Student: What are the two sequences?

The target, an acylphosphatase from Bacteroidota: MIRYKVVITGKVQGVFFRKYALEKGRELQLTGWVCNQPDGSVLSMAQGTPEAVEAFIEWCRTGSPSAAVAAVYTEELPASSLPAFHIRN

The starting design, a 91-residue minibinder: MSELEELKIELKSLLEDIVDYLKDQGYKKARIISINKYIIYMEFGIYILEVNLKKGKVDIKDLRGEKIPDELKKQLKFYFKEVAKINKKIQ

Folding the sequences together gives this model.
Amino acid sequence: MIRYKVVITGKVQGVFFRKYALEKGRELQLTGWVCNQPDGSVLSMAQGTPEAVEAFIEWCRTGSPSAAVAAVYTEELPASSLPAFHIRN
Amino acid sequence: MSELEELKIELKSLLEDIVDYLKDQGYKKARIISINKYIIYMEFGIYILEVNLKKGKVDIKDLRGEKIPDELKKQLKFYFKEVAKINKKIQ
């Protein structure tokens, strides 16, 4: 199991990014969460198998149908206990 | 967290995104007025919309009788289809 902090920039808020990220995270059986940040970016903490986390990060480069993703920044973190993938307030 | 609480958080996030979309379109005072089971009232610009989600369908009309631009209405219907799916699970 690996954990990645994922920061997604661009036109990513107000485009249902979190909704589609939730669907993707559940499909990949990830643990963690996704939220909007005050600076206009989307932040996710994604944990799962290397293959699942890689697939999630790759999806983030496209994002939701209405998104215009500018960049995806990633940082591997130590794995720990995380609940099933969800939207965090 | 219960399944119902998660669904309510999901619903709130979708409605926030719709309001943010409208603000990005220039309607800086866009807001949800109220939510009554399957009926959502919202206002932006000259519009006061009634959004009906019954039977998993999306019907949008302006209560002042104004014509909603076709592309705006199409995008709102696209977004509210997702709202309707979550709302159905809550009800």

Where do they meet?

Tutor: The site centres on the target's loop residues Gly14 to Phe16 and the following helix, which carries Arg18, Lys19, Leu22 and Arg26. Target Ile87 lies alongside. The binder's first helix makes most of the contacts, helped by its second. All the structures and binding effects here come from computation, not measurement. Each round modifies the parent, the best design so far.

Student: What happens to binding in the L14V, D17P variant?

Tutor: It likely drops sharply. In the parent's first helix, Leu14 rests against target Phe16 and Lys19, while Asp17 hydrogen-bonds to the target's Phe16 backbone and pairs with its Arg18. The variant has no reliable bound pose. Proline may distort the helix, but the two effects can't be separated.

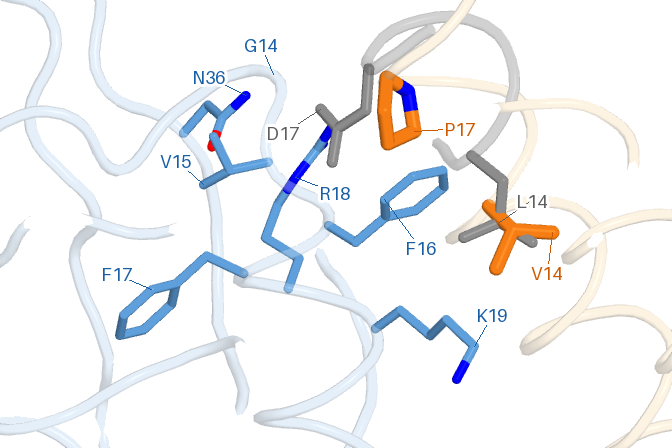
D17P and L14V near target Phe16, Arg18 and Lys19, with old side chains gray, new ones orange and target residues blue. In every panel, a dashed line is a polar contact in that particular model; a bond that most other predictions lack is treated as absent in the text.

Student: After Y79F, does the binder bind more or less avidly?

Tutor: Apparently neither; predicted binding is about the same, so the parent stays. Either ring at this second-helix position lies against target Phe16, suggesting the hydroxyl adds little here.

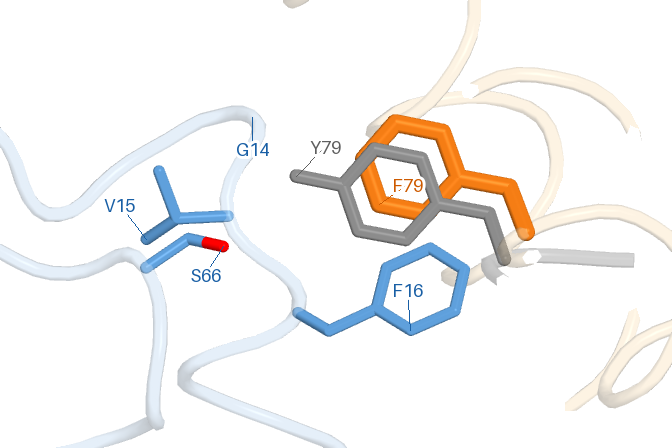
Y79F near target Val15, Phe16 and Ser66.

Student: What's the likely effect of I9V with L14F?

Tutor: Likely a loss in binding. Binder Val9 still meets target Ile87, but Phe14 keeps only the contact with target Lys19. Binder Glu82 also loses target Phe16, although binder Asp20 gains target Gly14. Poorer packing around Phe16 may be the cost.

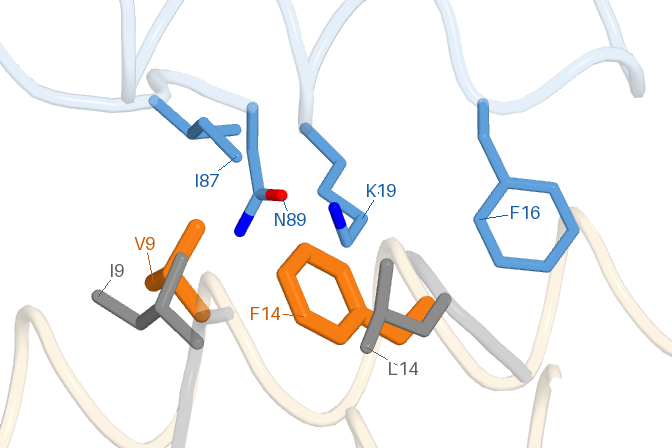
L14F and I9V near target Phe16, Lys19 and Ile87.

Student: What happens with D24E and E82R?

Tutor: Binding likely falls steeply. Binder Asp24 and Glu82 form salt bridges with target Lys11 and Lys19 respectively, whereas the variant can't be placed with confidence. Arginine could repel Lys19, though neither substitution is tested alone.

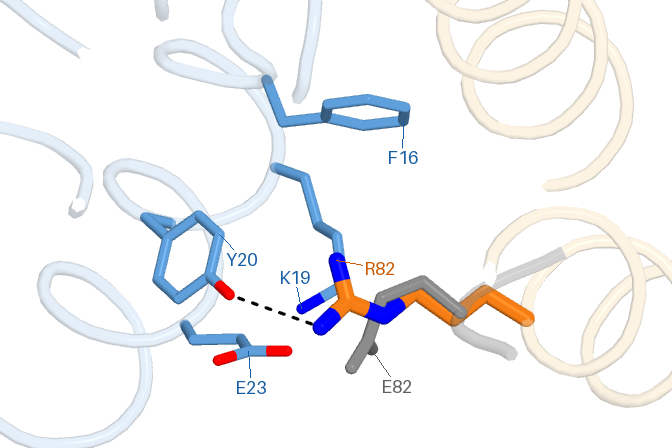
E82R near target Phe16, Lys19 and Glu23.

Student: Is binding more or less avid after D17S?

Tutor: Much less, the prediction suggests. Serine still touches target Phe16, but loses the bond to its backbone and the contact with target Gly14. The salt bridge to target Arg18 becomes a hydrogen bond, and binder Asp24 loses its own bridge. Aspartate probably suits this spot because it engages both backbone and positive charge.

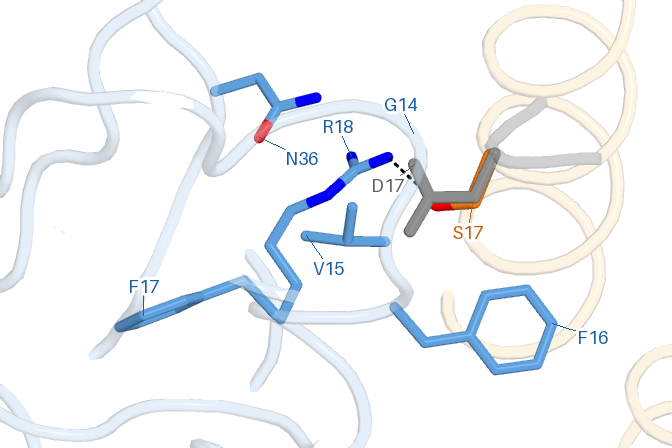
D17S near target Gly14, Phe16 and Arg18.

Student: What should I expect from I18R?

Tutor: Likely a large loss in binding. Binder Ile18, on the first helix, sits against target Phe16, and with arginine no dependable pose emerges. A charge presumably fits badly in that nonpolar contact.

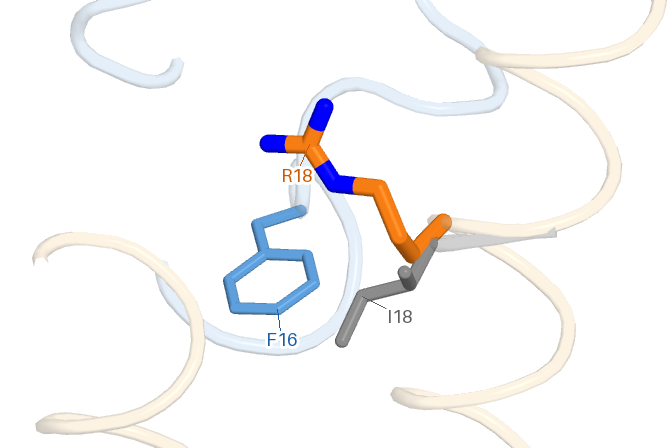
I18R near target Phe16, with the variant laid onto the parent's pose.

Student: What happens to binding with L14M?

Tutor: It likely goes up, and this becomes the parent. Methionine touches target Phe16 and Lys19 just as leucine does, and binder Glu10 now reaches target Ile87. The flexible, unbranched chain may settle better between the ring and the lysine's hydrocarbon stem.

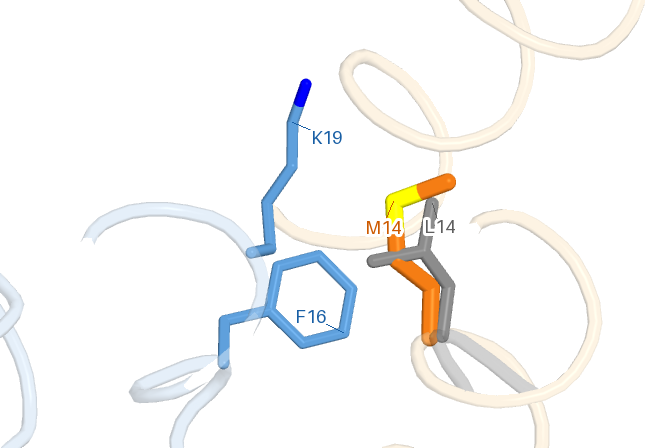
L14M near target Phe16 and Lys19.

Student: After I9T and E82D, does it bind more or less avidly?

Tutor: Far less avidly, by prediction. Binder Thr9 keeps the contact with target Ile87, while Asp82 retains target Phe16 and even gains a salt bridge to target Lys19. These contacts don't explain the loss.

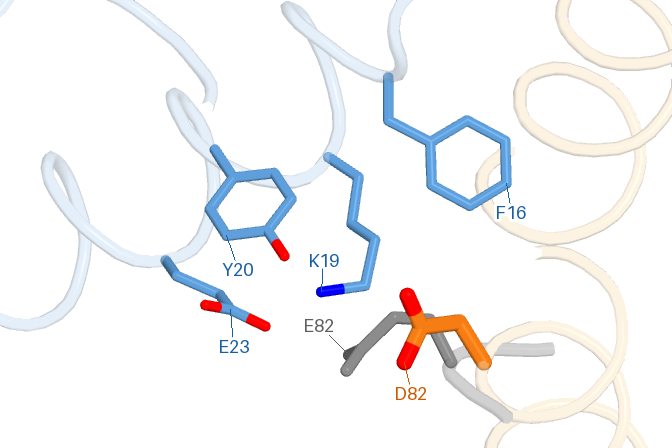
E82D near target Phe16, Lys19 and Glu23.

Student: What's the likely effect of E16D plus Y79I?

Tutor: Likely a heavy loss. Binder Glu16, on the first helix, pairs with target Arg18, which the shorter aspartate hardly reaches. Binder Ile79 still meets target Phe16, but lacks the hydrogen bond that this parent's tyrosine makes to target Ser66. Other contacts go too, including binder Glu82's with Phe16. Either substitution could be responsible.

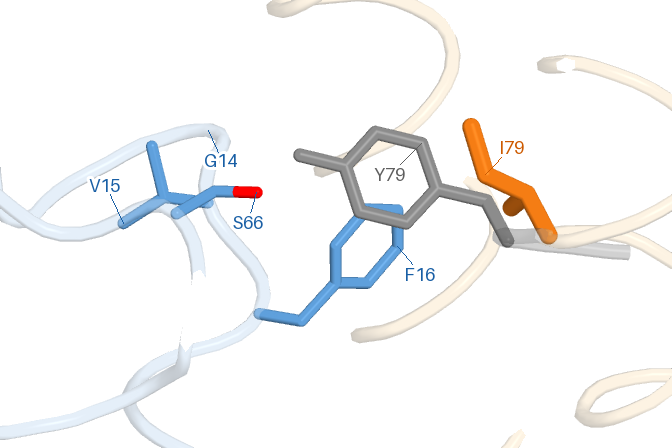
Y79I near target Phe16 and Ser66.

Student: What happens in the S13D variant?

Tutor: Binding likely goes far down. Binder Ser13, on the first helix, has a backbone hydrogen bond with target Arg18 and touches target Ile87. Aspartate trades that bond for a salt bridge, while binder Glu10 loses Ile87 and binder Asp17 loses this parent's bond to the target's Gly14 backbone. Perhaps a larger side chain disturbs a close fit.

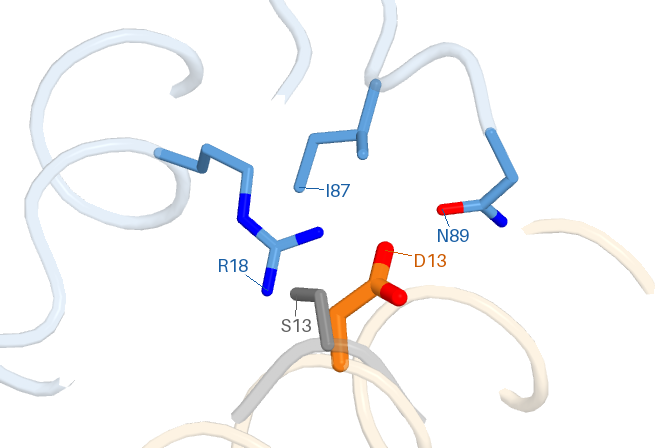
S13D near target Arg18 and Ile87.

Student: Does M14A make binding more or less avid?

Tutor: Less avid, as modelled. Alanine keeps target Phe16 but no longer reaches target Lys19, and the same neighbouring contacts vanish as with S13D. It is probably too short to fill methionine's space.

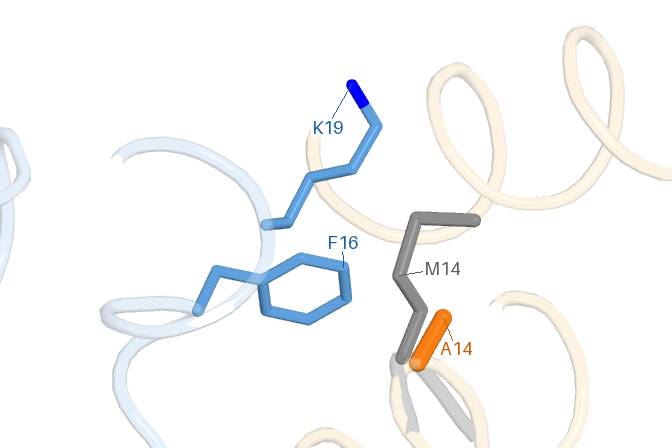
M14A near target Phe16 and Lys19.

Student: What is E6L expected to do?

Tutor: Likely nothing much to binding, so the parent stays. Binder Glu6, early in the first helix, has a salt bridge with target Arg26, while leucine merely grazes target His86. That outlying bridge seems dispensable.

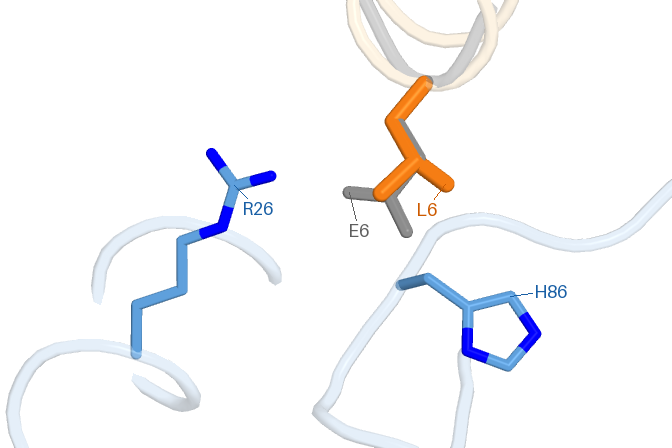
E6L near target Arg26 and His86.

Student: What happens with M14F and D17V?

Tutor: Binding likely plunges, and no convincing pose remains. Valine can't reproduce binder Asp17's bonds to the target's loop and Arg18, and phenylalanine may fit poorly where methionine meets target Phe16 and Lys19. Both could contribute.

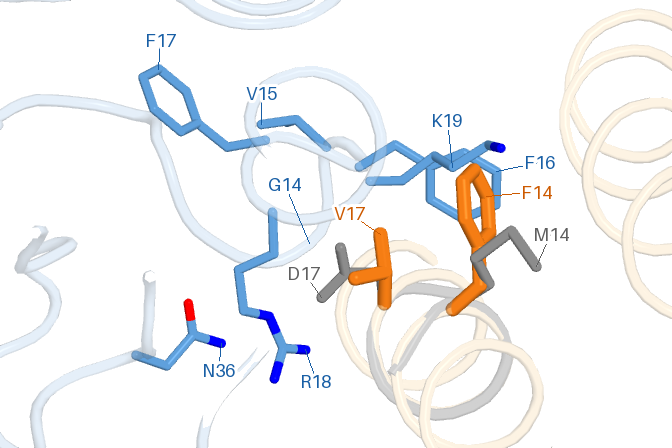
D17V and M14F near target Phe16, Arg18 and Lys19, with the variant laid onto the parent's pose.

Student: After S13R and E16M, is binding tighter or looser?

Tutor: Predicted to be much looser, with the pose uncertain. The parent's Ser13 and Glu16 both engage target Arg18. Adding a bulky positive residue there while removing a negative one plausibly causes crowding and repulsion.

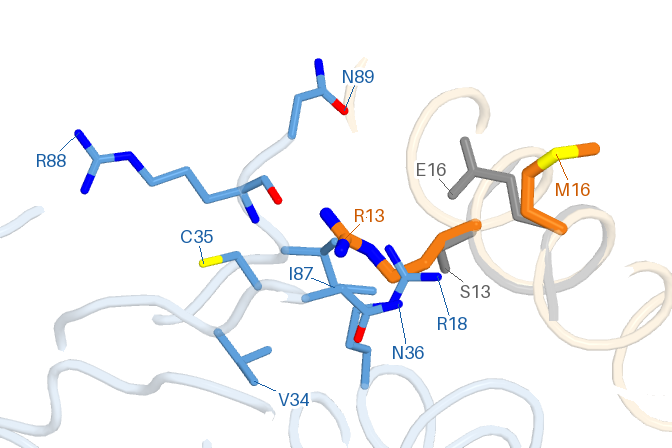
S13R and E16M near target Arg18 and Ile87, with the variant laid onto the parent's pose.

Student: What's the likely effect of E10K with F78H?

Tutor: A predicted loss in binding. On the binder's first helix, Lys10 stays against target Leu22 but exchanges bridges to target Lys19 and Arg26 for one to Glu23. On its second, His78 loses phenylalanine's faint touch on target Tyr20, which binder Glu82 now engages. Binder positions 10 and 13 both lose target Ile87, which may matter, but neither substitution is isolated.

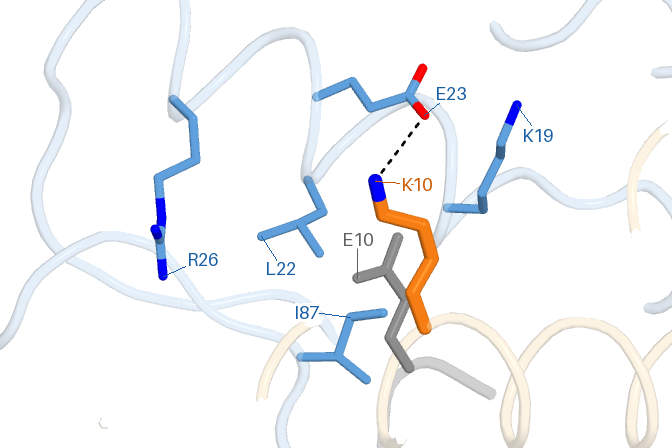
E10K near target Lys19, Leu22, Glu23 and Arg26.

Student: What happens to binding with M1R and Y79F?

Tutor: It likely rises, and both pass into the parent. At the binder's tip, Arg1 brushes target His86 and Ile87, where methionine has no steady contact. Binder Phe79 lies against target Val15 as well as Phe16, and binder Gln75 takes over the hydrogen bond to target Ser66, though Asp17's bond to target Gly14 goes. Better loop packing may help, but Y79F alone looks neutral in the starting design, so the credit is unclear.

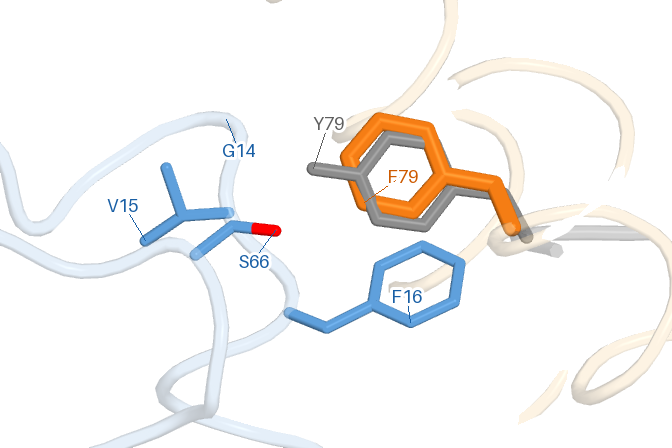
Y79F near target Val15, Phe16 and Ser66.

Student: After D17N, does it bind more or less avidly?

Tutor: Far less, according to the prediction, which finds no trustworthy pose. Asparagine is about aspartate's size but neutral. As with serine, this suggests that holding the target's Phe16 backbone and Arg18 depends on the carboxylate.

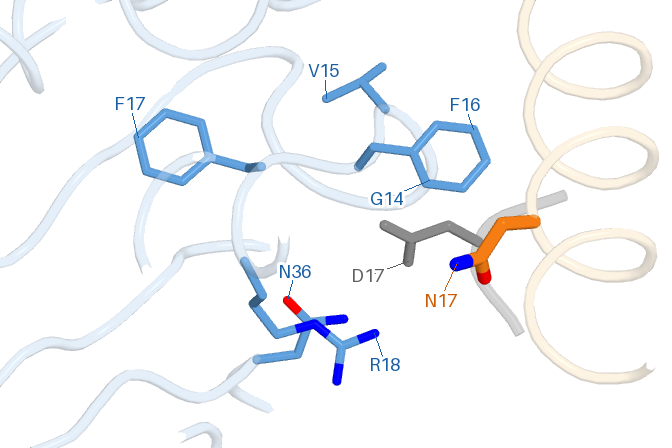
D17N near target Gly14, Phe16 and Arg18.

Student: What should I expect from E10L and D24Q?

Tutor: Likely a gain in binding, and both are carried forward. Binder Leu10 gives up glutamate's salt bridges and nestles against target Lys19 and Leu22. Binder Gln24, further along the first helix, hydrogen-bonds to the backbone of target Gln13, which aspartate only skims. Either could outweigh the packing lost between binder Glu82 and Lys19.

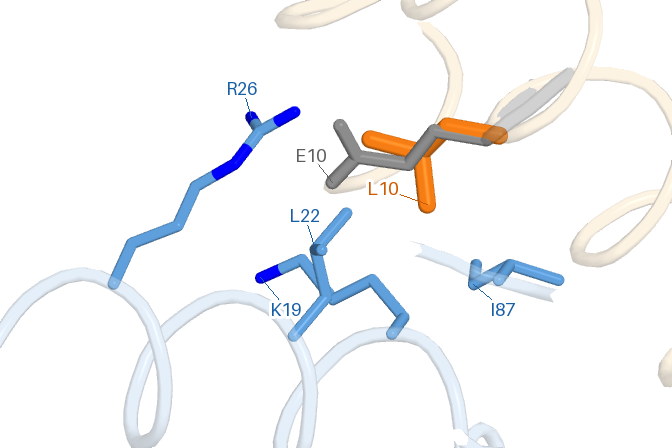
E10L near target Lys19, Leu22 and Arg26.

Student: What happens in the E6R, M14I variant?

Tutor: Binding likely declines greatly. Binder position 6 makes only glancing contacts either way. Ile14 still meets target Phe16 and Lys19, but the binder's second helix loses contacts with target Val15, Pro65 and Ser66. Branched isoleucine might shift the helices, though E6R can't be excluded.

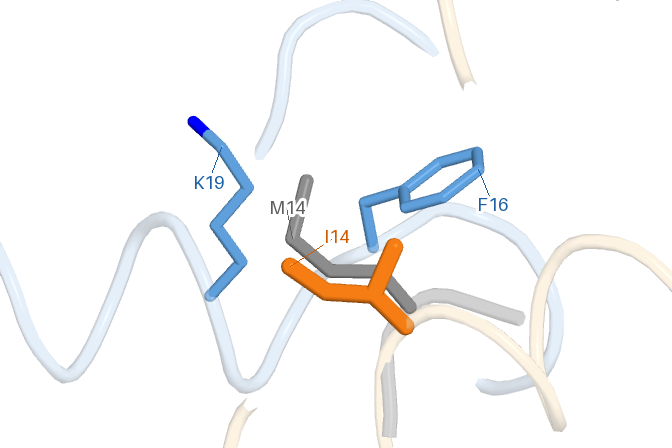
M14I near target Phe16 and Lys19.

Student: Which design comes out best overall?

Tutor: The one carrying M1R, E10L, L14M, D24Q and Y79F. It has a confidently modelled interface and is predicted to bind far better than the start.

Its sequence: RSELEELKILLKSMLEDIVDYLKQQGYKKARIISINKYIIYMEFGIYILEVNLKKGKVDIKDLRGEKIPDELKKQLKFFFKEVAKINKKIQ

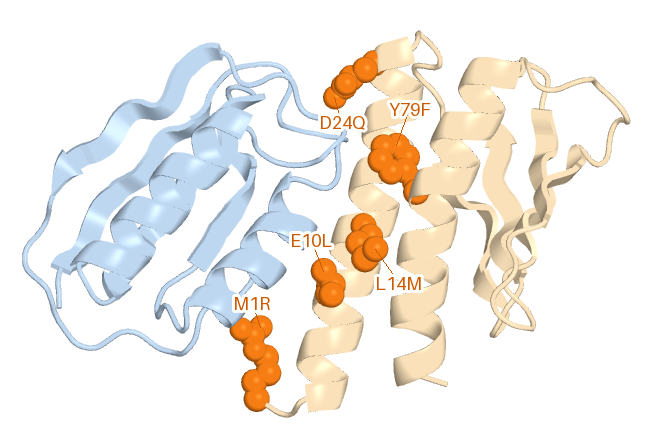
The final complex, with the target pale blue, the binder pale orange and side chains that differ from the start as orange spheres.

Student: So what does this target want from a binder?

Tutor: The predictions favor a nonpolar cradle for target Phe16, built from binder Met14, Ile18 and an aromatic ring at 79, with Glu82 alongside pairing with target Lys19. They also favor a precise polar fit around target Arg18: binder Asp17 linking it to the loop backbone, a small serine at 13, and probably glutamate's reach at 16. At the edges, binder Ile9 covers target Ile87, and Leu10 and Gln24 are favored as a pair.

They argue against replacing binder Asp17, putting a charge at 13 or arginine at 18, and shrinking Met14. Aromatic or beta-branched residues at 14 also look unpromising, though they appear only alongside other substitutions. A new salt bridge is no guarantee of better predicted binding, so preserving the fit around target Phe16 and Arg18 comes first.